The target was DNA topoisomerase IV from Bacteroidota.

Target sequence: MEKIILFLFALICFKSYSQNCKEVRTGKFIIENKDYGGSIIIRTENSQEEIVEQLNIHSKFDVTWIDDCNYALSNKVKIKGSEYAFLKGKKTDTIFIQIMKTTANSYTFKATSNFSEFETVGIAKKKL

Starting minibinder sequence: MRRLRLEILKEFSPPIYGIYKSLQKKIDAKTDPKEKEELEKQLDQMVIFLSYTPAVPINFPLN

The predicted pose of the binder on its target:
């Protein structure tokens, strides 16, 4: 009986963590960076638009959800600004985003890729 | 080719240009040619990575 209660507590906690990620699955967010200002993120169920004025970045990606807290960015398309070959990358290049912790107005994330060993962590703040 | 990339970065992305230039200076101070070549390859991949996610990688070898 005691083991069953502990198991049920673990399931409840796991489910609550997954539900928190759903609160930031879509919407408008800002990622602040001291070196080049804010990045504006606009995410729908199947796309993410990124705008970083100081970097001349305005791009759109396909979003594929792996689970409630993990998604992939692929098929980058430049919406505005110059497209330089050395910045374009390859068709198969993919970024993986893990949402790690959420609050009412923010989330932390880790970004990795299939084309490098780099990883980035950051905080995105929700905008209404 | 790399010189052309720097001029493009300087004009269109001054903050990334500053990061790239700072890291390239550290690479230039290395003495092993194989190490410098590998670090320059990673620096170029970082610029592509920044075009996907505009946050500086936490694990670049010289950060």
């Amino acid at each position: 009986m005691e083991k069953i209660i502990l198991f049920l507590f673990a399931l409840i906690c796991f489910k609550s963590y997954s539900q928190n990620c759903k609160e930031v699955r879509t919407g408008k967010f800002i990622i602040e960076n001291k070196d080049y200002g804010g990045s504006i993120i606009i995410r729908t169920e199947n796309s993410q638009e990124e705008i970083v004025e100081q970097l001349n970045i305005h791009s759109k990606f396909d979003v594929t959800w792996i689970d409630d807290c993990n998604y992939a960015l692929s098929n980058k398309v430049k919406i505005k600004g110059s497209e330089y070959a050395f910045l374009k990358g390859k068709k198969t290049d993919t970024i993986f985003i893990q949402i790690m912790k959420t609050t009412a107005n923010s989330y932390t994330f880790k970004a990795t890729s299939n084309f490098s060993e780099f990883e980035t962590v950051g905080i995105a703040k929700k905008k209404l | 080719m790399r010189r052309l990339r720097l001029e493009i970065l300087k004009e269109f992305s001054p903050p990334i240009y500053g990061i790239y230039k700072s890291l390239q200076k550290k690479i230039d101070a290395k003495t092993d040619p194989k190490e410098k070549e590998e670090l320059e390859k990673q620096l170029d991949q970082m610029v592509i990575f920044l075009s996907y996610t505009p946050a500086v990688p936490i694990n670049f070898p010289l950060n």

All structures and binding effects described here, however plausible, were computed rather than measured.

Following the binder replacements p.Gln45Glu and p.Leu50Tyr, both in helix 3, predicted affinity increased greatly over the starting design. That design had no reliable pose, so its contacts could not be compared. Glu45 hydrogen-bonded to target Ser116 and the backbone of target Glu117, despite the nearby like charge, and both new side chains packed against target Phe118. Either replacement may have helped to seat the helix. This variant became the reference, the best design so far, on which further replacements were made.

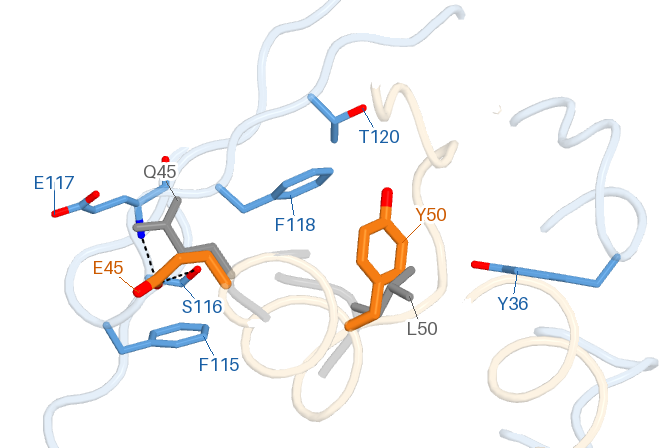
Replacements p.Gln45Glu and p.Leu50Tyr near target Ser116, Glu117 and Phe118, with the old binder laid onto the new pose (old side chains gray, new orange, target blue). Each close-up shows one of several predicted models, with close polar atoms joined by dashes; the text follows the consensus of the predictions, so the two can differ.

With p.Phe12Tyr and p.Glu45Leu, binding was expected to decrease relative to the reference. In helix 1, Tyr12 exchanged contact with target Glu83 for packing and a hydrogen bond with target Tyr84. Leu45 kept its backbone bond to target Ser116, but its nonpolar side chain could not make the other hydrogen bonds of glutamate, a plausible cost. Neither replacement was kept.

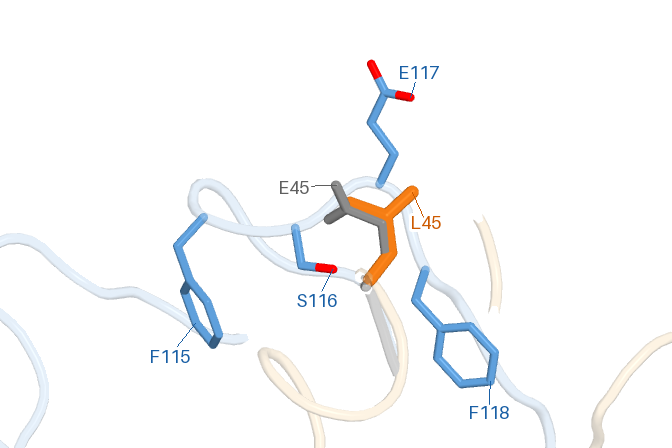
Replacement p.Glu45Leu beside target Ser116, Glu117 and Phe118.

The p.Phe49Pro and p.Pro54Ala variant was predicted to bind far less strongly than the reference, and was discarded. In the reference, Phe49 lay against a broad target patch including Ile95, Ala111 and Phe118, while loop residue Pro54 touched target Leu55 and Ile57. The variant could not be placed reliably. Proline removed an aromatic ring and may have distorted helix 3, while alanine may have loosened the loop.

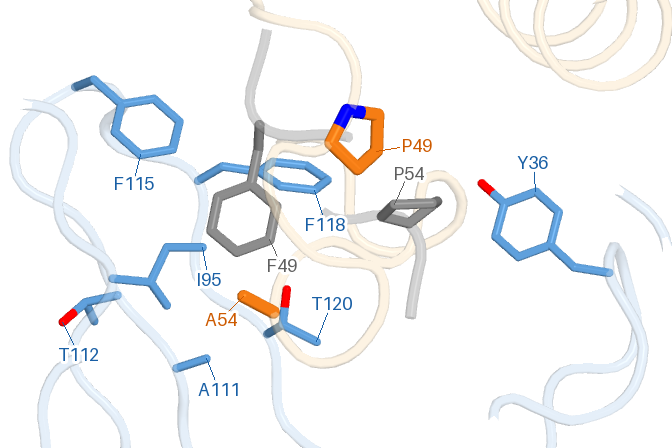
Replacements p.Phe49Pro and p.Pro54Ala with target Tyr36, Ile95 and Phe118.

Modelled affinity following p.Ser13Asp and p.Glu45Leu decreased, so the reference stood. Loop residue 13 traded a hydrogen bond to target Tyr84 for a salt bridge with target Lys78, and Leu45 retained only its backbone bond to target Ser116. A second decline with leucine suggested that the polar contacts of Glu45 mattered, although that replacement was not isolated.

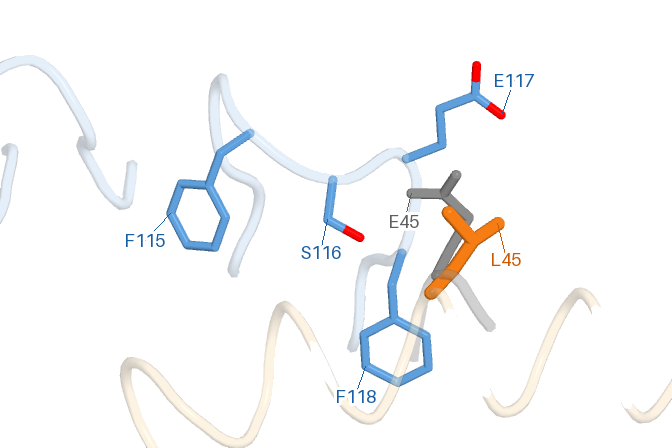
Replacement p.Glu45Leu with target Phe115 through Phe118.

Once p.Ser13Asp and p.Tyr52Trp were introduced, binding was expected to fall far below that of the reference. Tyr52, in helix 3, had fitted among target Phe61, Lys76, Ile95 and Phe115 and hydrogen-bonded to the backbone of target Asp93. Tryptophan is bulkier and lacks the hydroxyl, but without a credible pose its effect remained uncertain. The pair was dropped.

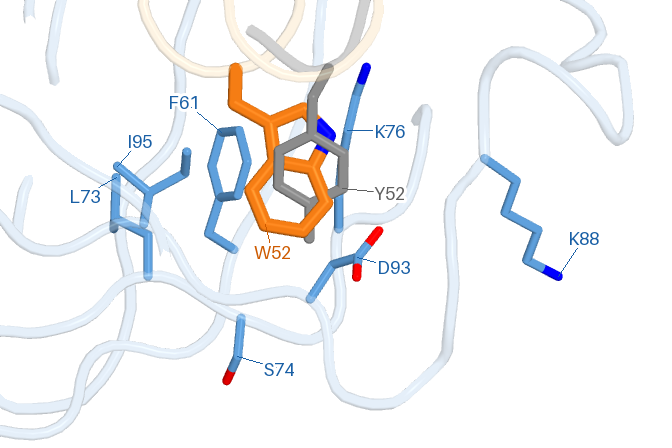
Replacement p.Tyr52Trp among target Phe61, Lys76, Asp93 and Ile95.

The variant carrying p.Tyr52Trp and p.Asn63Gln bound far less strongly than the reference in the prediction, and was set aside. Trp52 packed against the same residues as tyrosine but lost the hydrogen bonds to target Lys76 and Asp93, suggesting that aromatic packing alone was insufficient. At the binder's C-terminus, Gln63 also lost the bond from Asn63 to target Asp35.

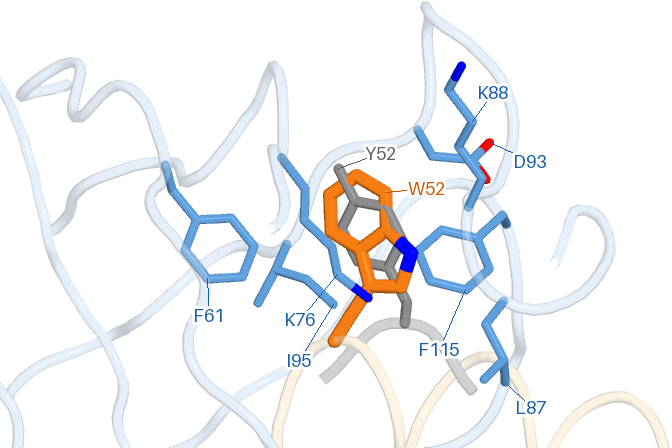
Replacement p.Tyr52Trp near target Lys76, Asp93 and Phe115.

Following p.Tyr52Asp and p.Pro57Met, computed affinity decreased sharply, leaving the reference unchanged. No dependable pose emerged. A short, charged aspartate would probably suit the Tyr52 site poorly, given its hydrophobic groups and target Asp93. Methionine also replaced a rigid loop proline that had rested against target Ile31 and Gly122.

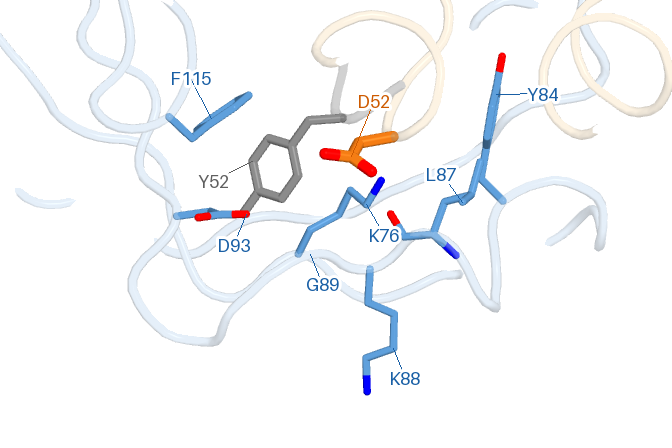
Replacement p.Tyr52Asp near target Lys76 and Asp93, with the variant laid onto the earlier pose.

For p.Ser13Asn with p.Thr53Tyr, binding was expected to increase relative to the reference. Asn13 preserved the hydrogen bond to target Tyr84 and added packing against it and target Leu55. Loop residue Tyr53 kept threonine's bond to target Glu50 and contact with target Ile95, while reaching target Phe61 and Leu73. Each thus added packing without sacrificing a hydrogen bond, which may explain the gain. This variant became the reference.

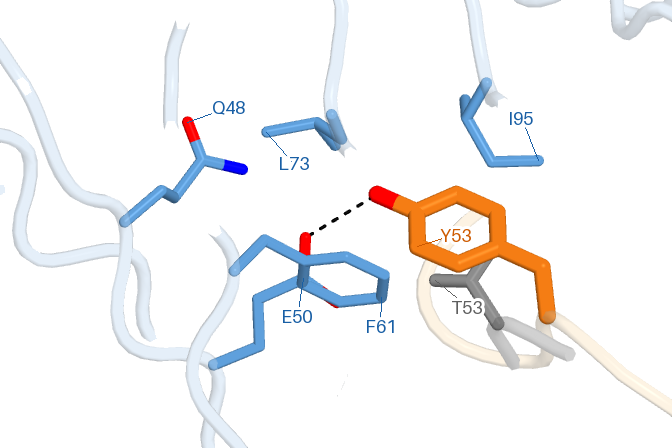
Replacement p.Thr53Tyr with target Glu50, Phe61, Leu73 and Ile95.

The p.Tyr52Leu and p.Ala55Leu variant was predicted to bind much more weakly than the new reference. Leu52 kept the backbone bond to target Lys76 and touched target Leu87 and Phe115, but no longer reached target Gly89, Asp93 or Ile95. In the loop, Leu55 gained packing that included target Ile31 and Ile41. Losing the tyrosine ring may have outweighed this, or the bulk at position 55 may itself have been unfavorable. Both were rejected.

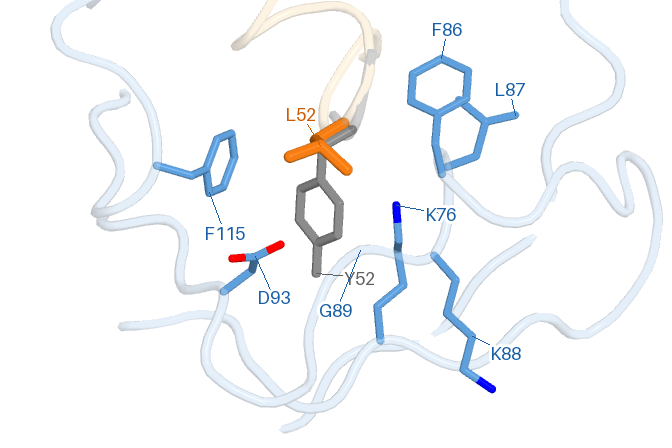
Replacement p.Tyr52Leu near target Lys76, Leu87 and Phe115.

Predicted affinity after p.Tyr53Val and p.Pro57Asp dropped steeply, and the reference was retained. Val53 touched target Ile95, Phe109 and Ala111 but lost target Glu50, Phe61 and Leu73. Asp57 held the backbone bond to target Thr120 without proline's packing. The pose shifted, consistent with one or both original side chains positioning the loop.

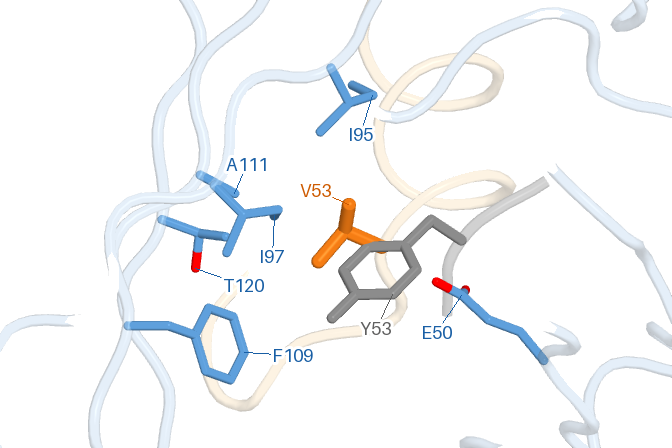
Replacement p.Tyr53Val near target Glu50, Ile95 and Phe109, with the old binder laid onto the new pose.

With p.Pro15Ile and p.Thr31Glu, binding was expected to stay about level with the reference. In helix 2, isoleucine contacted target Tyr36 as proline had, and loop position 31 made no persistent target contact in either form. Neither was carried forward.

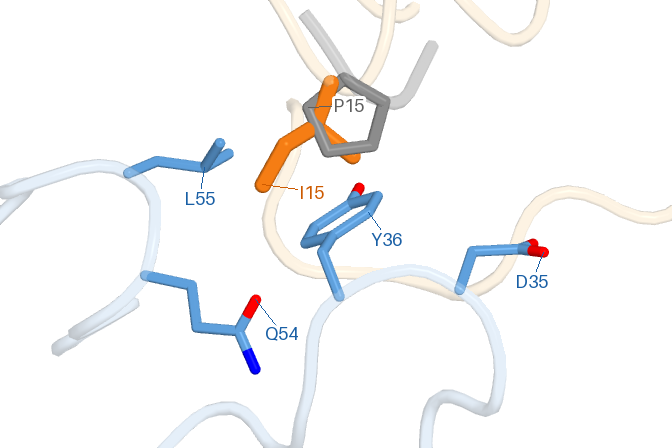
Replacement p.Pro15Ile beside target Asp35 and Tyr36.

The p.Pro15Ile and p.Ser22Lys variant was modelled to bind about as strongly as the reference, which remained in place. Ile15 again met target Tyr36, suggesting that either nonpolar side chain sufficed. Position 22, also in helix 2, had no lasting target contact as serine or lysine.

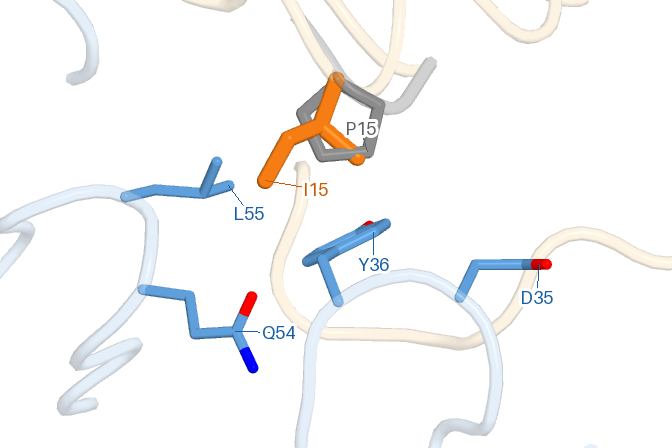
Replacement p.Pro15Ile with target Tyr36, Gln54 and Leu55.

Following p.Phe12Leu and p.Ile16Leu, predicted affinity was roughly maintained. Leu12 still touched target Tyr84, with target Phe86 replacing Glu83 and Leu87 as its other partner, while Leu16 in helix 2 lost contact with target Tyr36. Both positions appeared tolerant of these hydrophobic exchanges, which were not adopted.

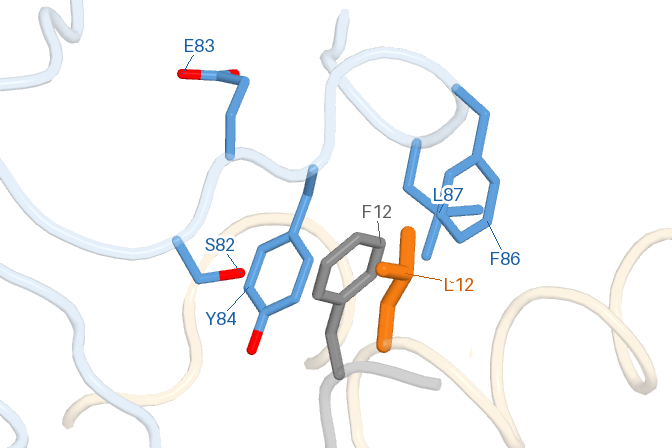
Replacement p.Phe12Leu near target Tyr84, Phe86 and Leu87.

Once p.Ala55Pro and p.Val56Ala were made in the loop, binding was expected to decrease greatly relative to the reference. Pro55 touched target Glu50 and Val52 but lost the backbone bond to target Ser39, plausibly because proline has no amide hydrogen. Val56 had packed against target Phe109, Ala111 and Thr120, whereas alanine only grazed the surface. Either loss could have contributed, and the variant was discarded.

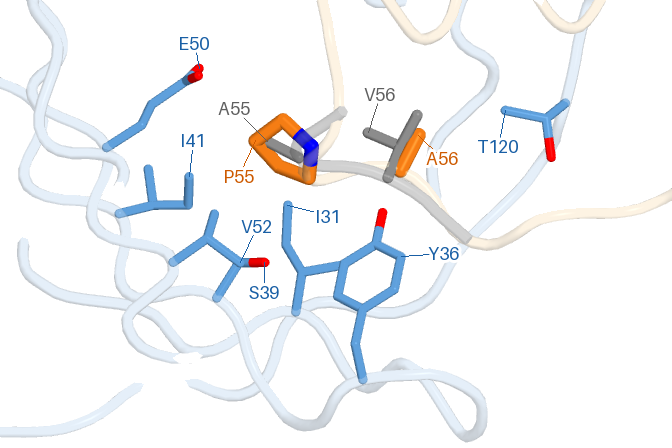
Replacements p.Ala55Pro and p.Val56Ala with target Ser39, Glu50, Val52 and Thr120.

The p.Ile16Phe and p.Lys25Glu variant was predicted to bind more strongly than the reference, and replaced it. Contacts at these helix 2 positions did not explain the gain: Phe16 merely brushed target Tyr36, against which isoleucine had packed, and position 25 had no stable target contact before or after. An indirect effect was possible, since binder Arg5 and Ile8 newly touched target Lys88, and binder Leu9 reached target Tyr84.

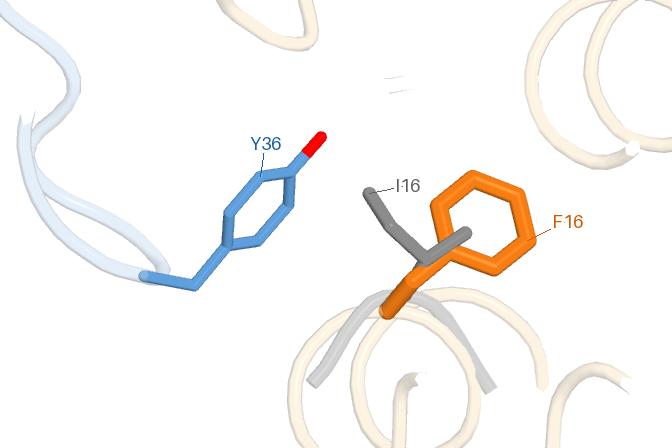
Replacement p.Ile16Phe with target Tyr36.

Computed affinity following p.Asn13Pro and p.Tyr53Thr fell far below that of the reference, which was kept. Pro13 still packed against target Tyr84 but lost the hydrogen bond. Thr53 retained the bond to target Glu50 but no longer reached target Phe61 or Leu73. This agreed with the earlier gain from Asn13 and Tyr53, again without separating their contributions.

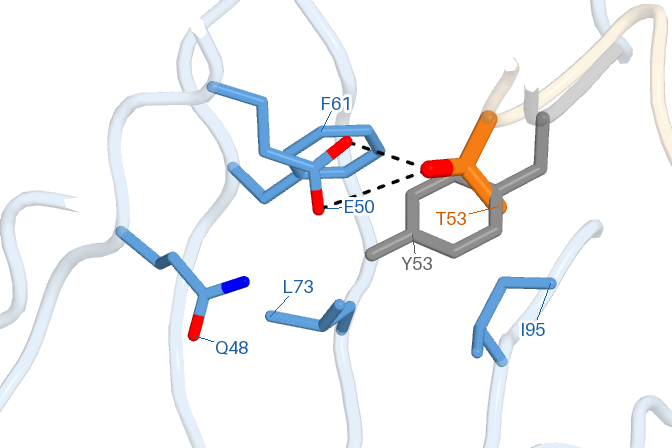
Replacement p.Tyr53Thr near target Glu50, Phe61 and Leu73.

With p.Ile8Phe and p.Ile48Val, binding was expected to remain about level with the reference. In helix 1, Phe8 kept contact with target Leu87 and exchanged target Lys88 for Tyr84. In helix 3, the smaller Val48 preserved packing against target Phe115 and Ser116. The hydrophobic alternatives seemed comparable, and neither was taken up.

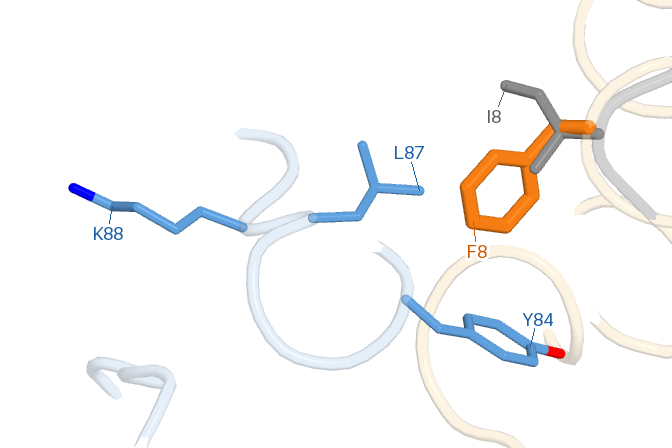
Replacement p.Ile8Phe among target Tyr84, Leu87 and Lys88.

The best design overall carried p.Ser13Asn, p.Ile16Phe, p.Lys25Glu, p.Gln45Glu, p.Leu50Tyr and p.Thr53Tyr. It had a confidently modelled interface and was predicted to bind far more strongly than the starting design.

Final sequence: MRRLRLEILKEFNPPFYGIYKSLQEKIDAKTDPKEKEELEKQLDEMVIFYSYYPAVPINFPLN

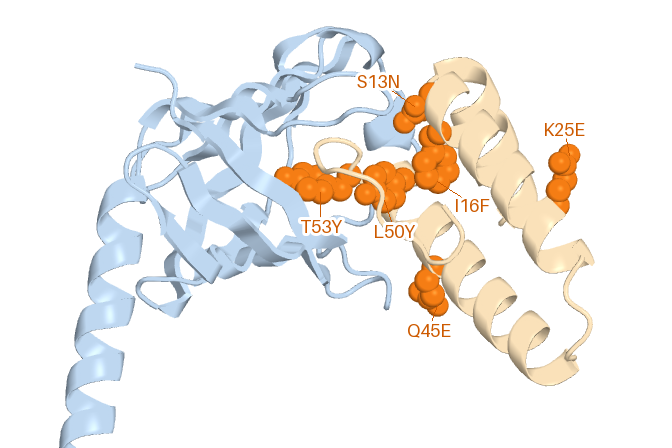
The final complex, with the target pale blue, the binder pale orange and side chains differing from the start as orange spheres.

Taken together, the predictions favored an interface carried by binder helix 3 and the following loop, although paired replacements left individual roles inferred. They favored a hydrogen-bonding glutamate at binder position 45 beside target Ser116 and Glu117, with aromatic residues at 49 and 50 against target Phe118. Tyrosine was preferred at 52, near target Lys76, Ile95 and Phe115, and at 53, where it bonded to target Glu50 and reached target Phe61 and Leu73. The favored loop retained prolines at 54 and 57, alanine with its free backbone amide at 55, and valine at 56. Elsewhere, asparagine at 13 combined packing with a hydrogen bond to target Tyr84, and Phe16 with Glu25 helped for unclear reasons, while positions 8, 12, 15 and 48 tolerated the nonpolar alternatives tried. The predictions disfavored variants with leucine at 45, tryptophan, leucine or aspartate at 52, smaller residues at 53 or 56, aspartate at 13, new prolines at 13, 49 or 55, or loss of proline at 54 or 57.